Client: The target is glyoxylate/hydroxypyruvate reductase B from Pandoraea. The site combines its N-terminal stretch, a nearby helix and a glycine-rich loop, and the binder is a helical minibinder of 80 residues.

Target sequence: MKLALAGLRRHRVVVTQPLDDAAIERLDRFFDVALCSHDGQMTRDALIEQLRPAAAALVGEGDIIDAQMLDGLDVLQAVCCLTPSEPHMDIEAMTRAGVRAMSSPDAGRAVENLVAAFGFGRLGGHPPDLLNPELLCDCCSF

Starting binder: SPNSPLGRAIEAKYAEFRDISDILWYQLKQLWKKYGREDPRAQEIERKLNRIDDMIDNREPLEDIERELKEAIKLIIALQ

How do they fit together?

Consultant: All structures and binding effects here are computed rather than measured, so they may be mistaken. On binder helix 1, D19 forms salt bridges with target R26 and R29, while binder D22 and K29 hydrogen-bond to the backbone of the target loop around G121. Helix 3 lies along the target's N-terminal stretch. Each variant is built on and compared with the reference, meaning the best design so far.

Client: What does K29W+E66M do to the starting binder?

Consultant: The modelled interface deteriorates sharply. In the reference, binder K29 hydrogen-bonds to the backbone of target G119, G121 and R122, and binder E66 rests against target M1. The variant cannot be placed reliably. Tryptophan probably cannot reproduce lysine's bonds, but either mutation could be responsible.

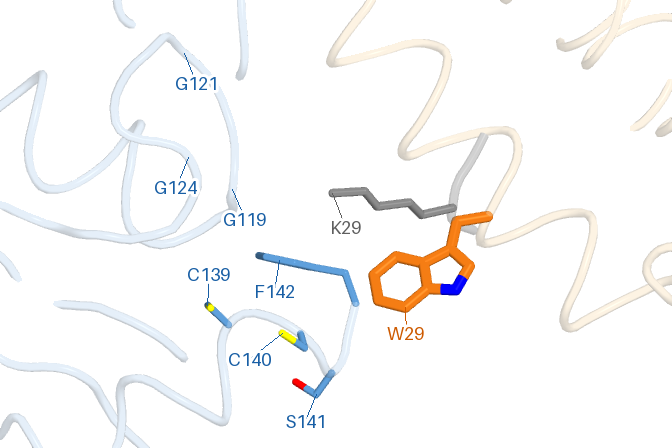
K29W beside target G119, G121 and G124, with the old side chain gray, the new one orange and target residues blue. Throughout, dashed lines are the polar contacts of just the one model drawn; the text follows the consensus of the predictions, so the two can differ.

Client: And K70I+Q80N?

Consultant: The modelled interface stays about level, so the reference stands. On helix 3, I70 touches target M1 as the lysine does. At the binder's tip, the shorter N80 gives up glutamine's hydrogen bond to the target G7 backbone and its contact with R9, which suggests these are dispensable here.

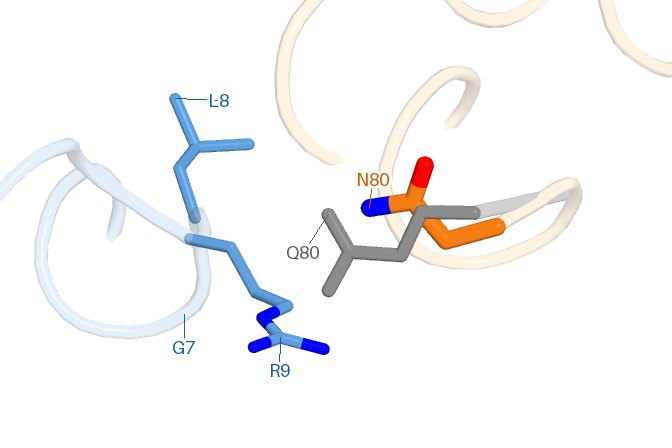
Q80N with target G7, L8 and R9.

Client: How does K29Q+I73K fare?

Consultant: Here the modelled interface deteriorates. Binder Q29 keeps only the G119 bond to the target loop. On helix 3, K73 meets target L3 instead of isoleucine's nonpolar partners A4, L5 and L8. The whole binder shifts, and its Y26 loses target H11. Both mutations plausibly contribute.

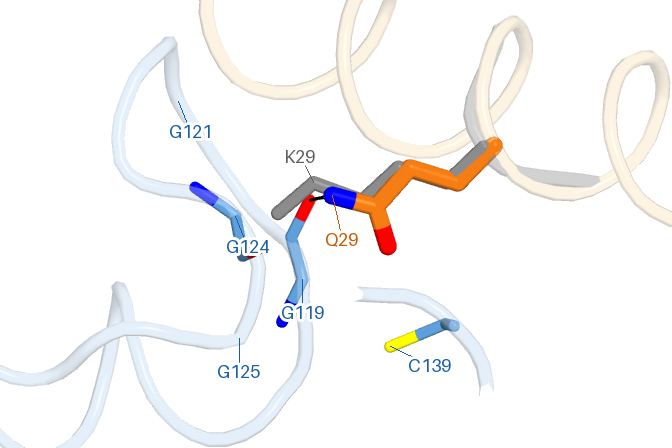
K29Q near target G119, G124 and C139, with the old binder laid onto the new pose.

Client: What about D19L+I76D?

Consultant: The modelled interface deteriorates badly, and no dependable arrangement emerges. Leucine cannot make the salt bridges from binder D19 to target R26 and R29, while aspartate puts a charge where binder I76 meets target L8. Both look like chemical mismatches, though their effects cannot be separated.

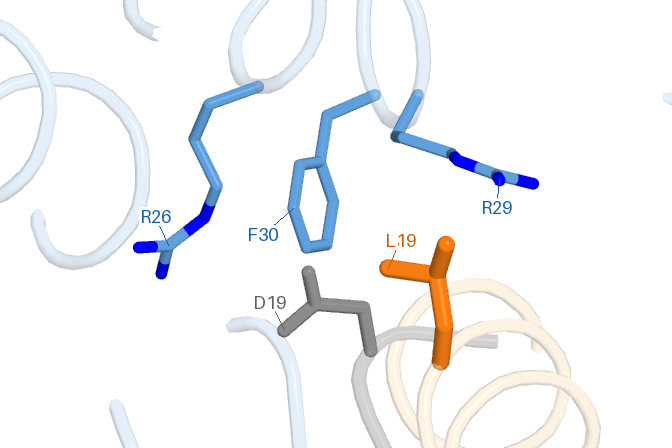
D19L facing target R26, R29 and F30.

Client: What happens with D19N+I77L?

Consultant: Again the modelled interface deteriorates greatly, leaving the binder's position uncertain. Asparagine has roughly aspartate's shape but lacks the charge that suits the target arginines. Leucine changes the branching where binder I77 touches target G7 and L8. I suspect the lost charge, but this pair does not isolate it.

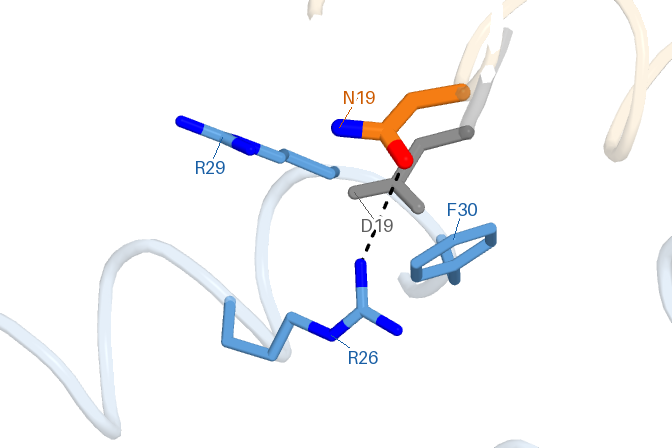
D19N beside target R26, R29 and F30.

Client: And I23N+D57R?

Consultant: The modelled interface improves greatly, and this variant becomes the reference. On helix 1, I23 simply leans on target R29 and F30, whereas N23 keeps the F30 contact and hydrogen-bonds to the R29 backbone. Binder K70 loses target M1. Position 57, on helix 2, has no lasting target contact before or after. Satisfying a backbone polar group is an attractive explanation, although D57R could contribute indirectly.

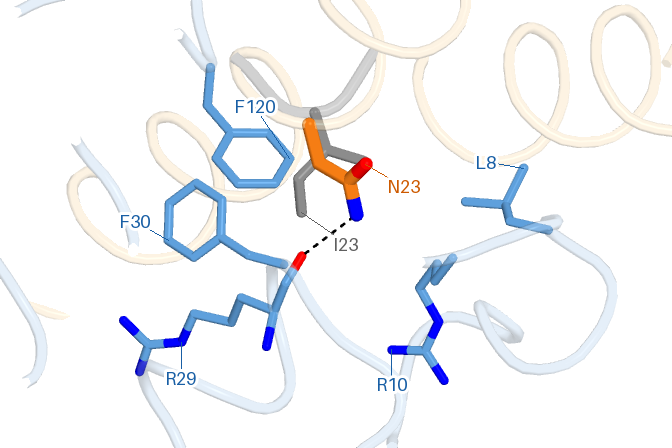
I23N among target R10, R29, F30 and F120.

Client: What does K29E do on that background?

Consultant: The modelled interface deteriorates severely. Binder E29 loses hold of the glycine-rich loop, and binder D22 and W25 lose contacts there too. Lysine can donate hydrogen bonds to backbone carbonyls and glutamate cannot, so K29 appears to secure this whole patch.

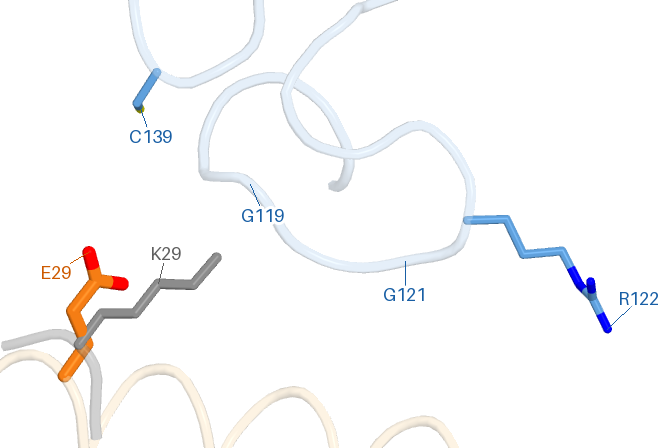
K29E with target G119, G121 and R122.

Client: How about Y26H?

Consultant: It makes the modelled interface deteriorate steeply. Like the tyrosine on helix 1, H26 hydrogen-bonds to target H11 and touches H11 and F120. It trades packing against target F118 for a bond to that residue's backbone, and binder K33 gains target F142. The larger ring may fill the space better, but the contacts hardly explain so large a loss.

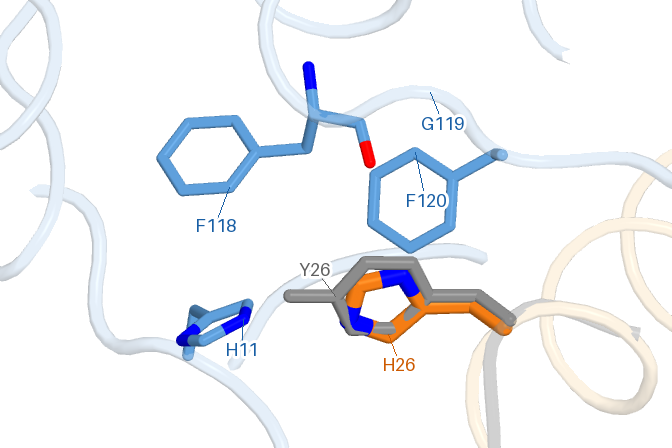
Y26H against target H11, F118 and F120.

Client: What comes of Q27H+R51K?

Consultant: The modelled interface deteriorates heavily. Binder H27 retains glutamine's bond to the target R9 backbone and adds contact with L8 and R9. However, binder I20, N23 and Q80 lose their packing with target L5, F30 and L8, respectively. Position 51 makes no stable contact either way. The rigid ring may disturb the wider fit, though R51K cannot be cleared.

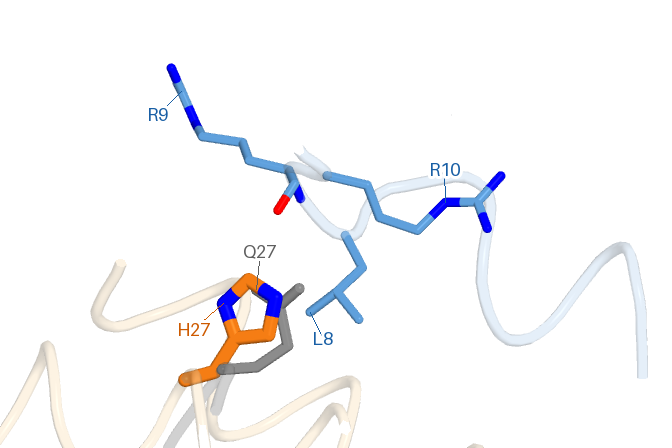
Q27H alongside target L8, R9 and R10.

Client: And D19N+K70R?

Consultant: The modelled interface deteriorates drastically, with no trustworthy placement. In the reference, binder K70 touches target L3, and binder D19 pairs with target R26 and R29. K70R preserves charge while D19N removes it. The different partners of D19N give the same result, strengthening the case for that charge without proving it.

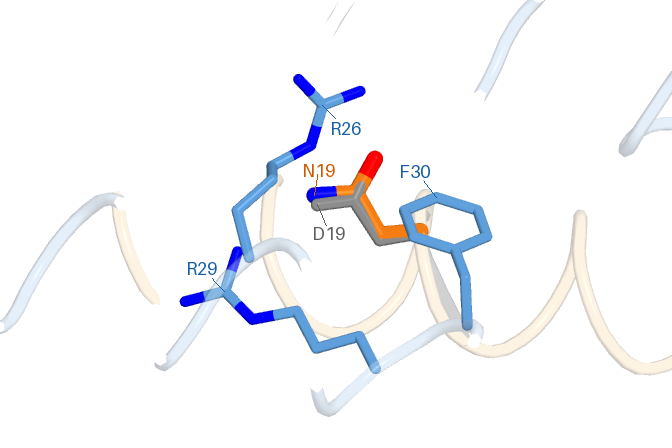
D19N near target R26, R29 and F30, with the variant laid onto the earlier design's pose.

Client: What about N23D?

Consultant: With it, the modelled interface deteriorates sharply. Binder D23 forms a salt bridge with target R10, replacing asparagine's R29 backbone bond and F30 contact. Binder D22 and W25 also lose target G121. Aspartate lacks the amide's hydrogen-bond donor, and the new charge pair may pull the helix out of place.

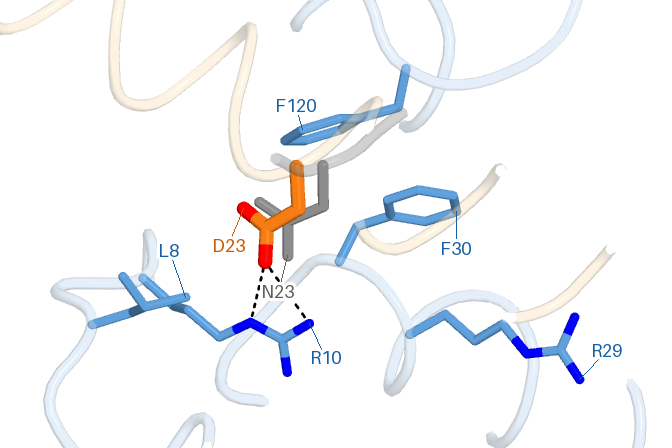
N23D among target R10, R29 and F30.

Client: How does D22Y+Y26K turn out?

Consultant: The modelled interface deteriorates severely, and the prediction settles on no clear arrangement. In the reference, binder D22 sits against target F120 and G121, while binder Y26 meets target H11, F118 and F120. Crowding at 22, losing the aromatic ring at 26, or both could be the cause.

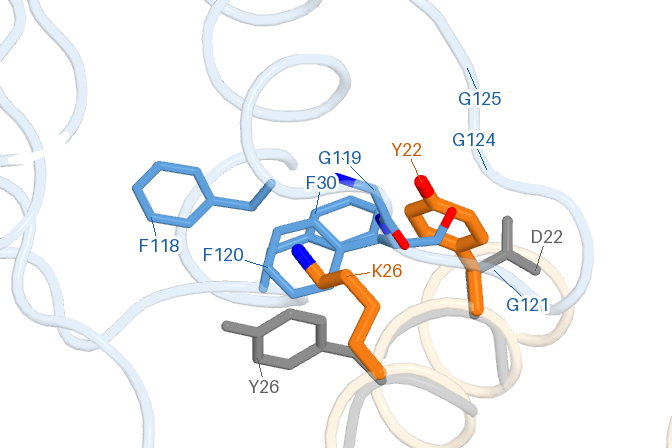
D22Y+Y26K near target F118, F120 and G121, with the variant laid onto the earlier design's pose.

Client: What does K34E do?

Consultant: The modelled interface deteriorates. K34 on helix 1 lies near target R9, so reversing its charge might be expected to relieve repulsion. Yet E34 finds no consistent partner, and binder Q80 loses its bond to target G7 and its contact with L8. The local contacts do not explain this result.

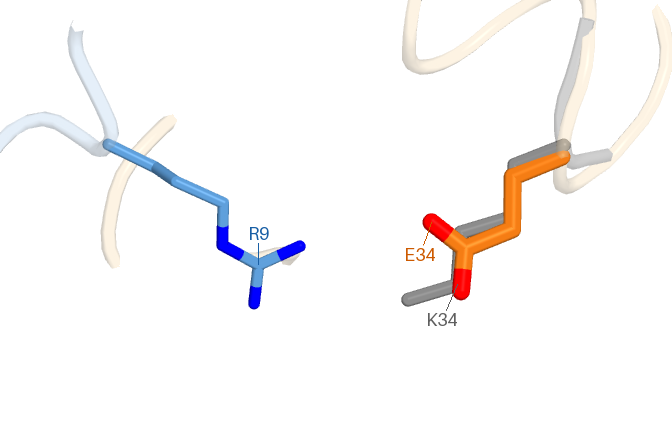
K34E near target R9.

Client: And Q27N+E66P?

Consultant: The modelled interface deteriorates greatly, and the binder cannot be positioned with confidence. Asparagine may be too short for the bond from binder Q27 to the target R9 backbone. Proline may distort helix 3 where E66 touches target L3. Either could account for the outcome.

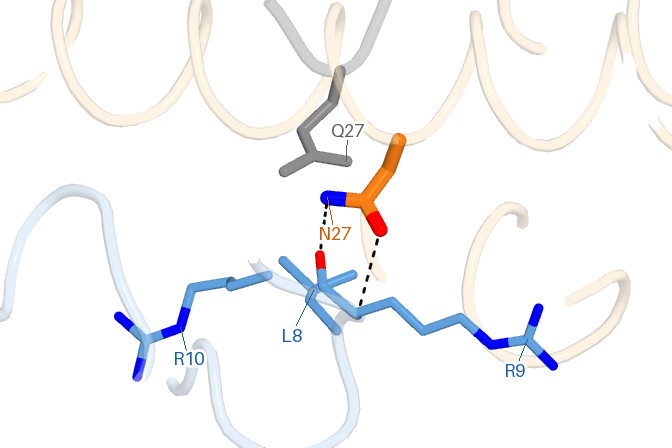
Q27N with target L8, R9 and R10.

Client: What happens with D22Q?

Consultant: The modelled interface deteriorates by a wide margin. Binder Q22 still touches target F120 and bonds to G121, but the original backbone-to-backbone bond is gone. Binder W25 loses target G121 and R122, and binder K29 loses its bond to G119. A longer side chain may hold the loop away from the helix.

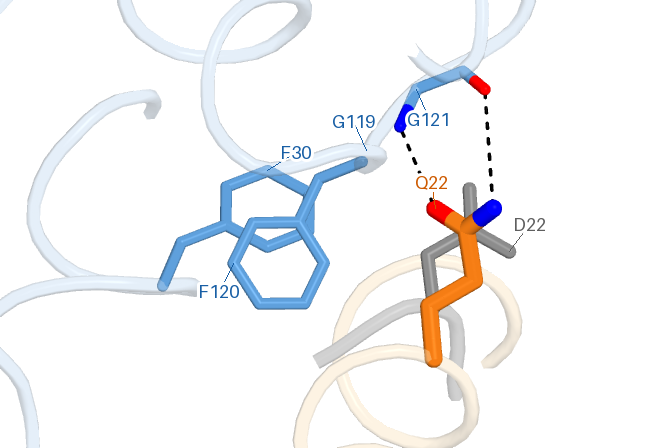
D22Q beside target G119, F120 and G121.

Client: How about N50D?

Consultant: The modelled interface improves, and the mutation joins I23N+D57R in the reference. On helix 2, N50 only grazes target R122, whereas D50 forms a salt bridge with it. Adding negative charge without extra bulk seems to complement an arginine that binder W25 and K29 already touch.

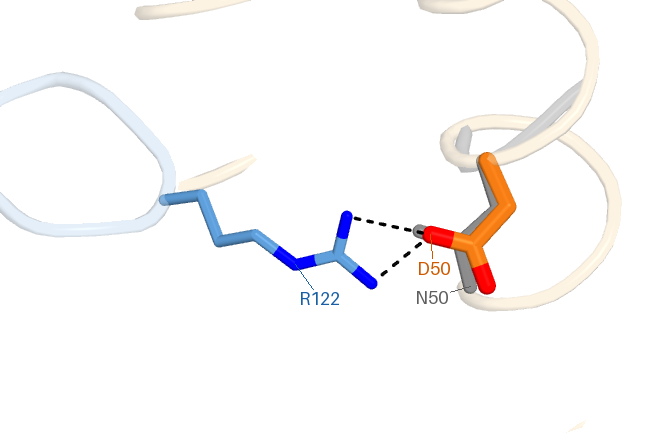
N50D facing target R122.

Client: What comes of E66D+I76V?

Consultant: The modelled interface is essentially unchanged, and neither mutation is kept. Binder D66 merely brushes target M1, where glutamate rests on L3, and binder V76 still reaches target L8. Binder K70 and I73 gain contacts with target M1 and L5, respectively. Helix 3 appears to accommodate these shorter, chemically similar residues.

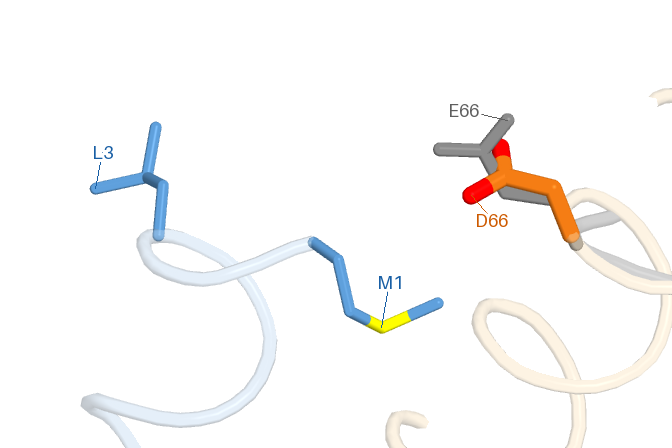
E66D near target M1 and L3.

Client: And D22A?

Consultant: The modelled interface holds about steady, so the reference keeps D22. Binder A22 preserves the contact with target F120 and the backbone-to-backbone bond with G121, though binder I20 loses target R29. Set beside the glutamine and tyrosine variants, this suggests that compactness matters more than charge here.

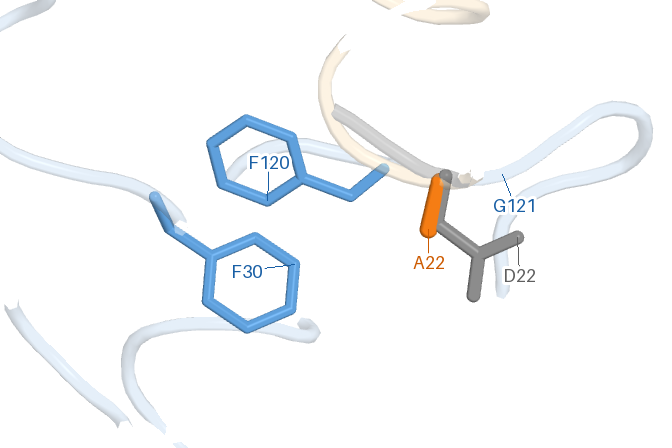
D22A against target F30, F120 and G121.

Client: What does D53E do?

Consultant: It leaves the modelled interface much the same and is not carried forward. On helix 2, D53 scarcely reaches target R122, while the longer E53 makes a salt bridge. Binder D50 already pairs with that arginine, so another acidic partner may add little.

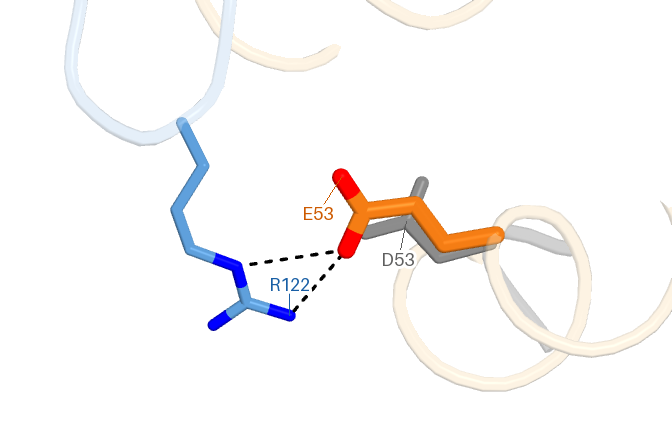
D53E beside target R122.

Client: Which design is best overall?

Consultant: The one carrying I23N+N50D+D57R. Its modelled interface improves greatly over the start and is predicted with confidence.

Final binder: SPNSPLGRAIEAKYAEFRDISDNLWYQLKQLWKKYGREDPRAQEIERKLDRIDDMIRNREPLEDIERELKEAIKLIIALQ

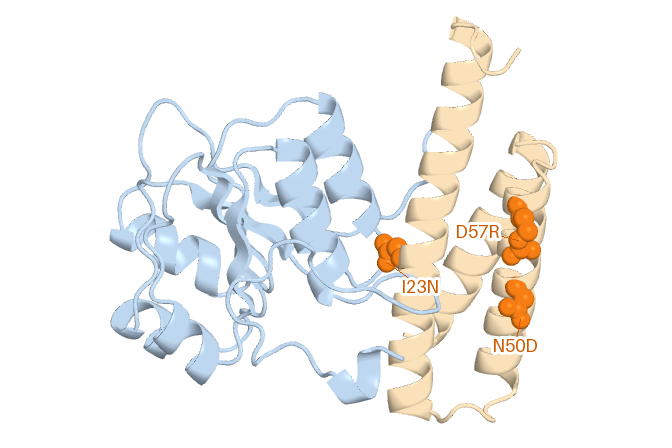
The final complex, with the target pale blue, the binder pale orange and the side chains changed by I23N+N50D+D57R as orange spheres.

Client: So what does this target want from a binder?

Consultant: The predictions favor an interface carried by helix 1, with hydrogen-bond donors facing the target's backbone. Binder K29 serves the glycine-rich loop, N23 bonds to target R29, and Q27 bonds to target R9. They also favor tyrosine at binder position 26, against target H11 and F120, and a compact residue at 22 that lets the backbones meet.

Negative charge is favored at binder position 50, opposite target R122, and probably at 19, opposite target R26 and R29. The evidence for positions 19 and 27 comes only from paired mutations. On helix 3, nonpolar residues at 73, 76 and 77 cover target L8, with valine apparently acceptable at 76.

The predictions argue against acids at binder positions 23, 29 and 34, bulk at 22 and histidine at 26. Less certainly, they discourage charges on the nonpolar face of helix 3 and proline within it. A new salt bridge is not enough in itself: it seems to help when its partner is still free and the surrounding backbone bonds survive.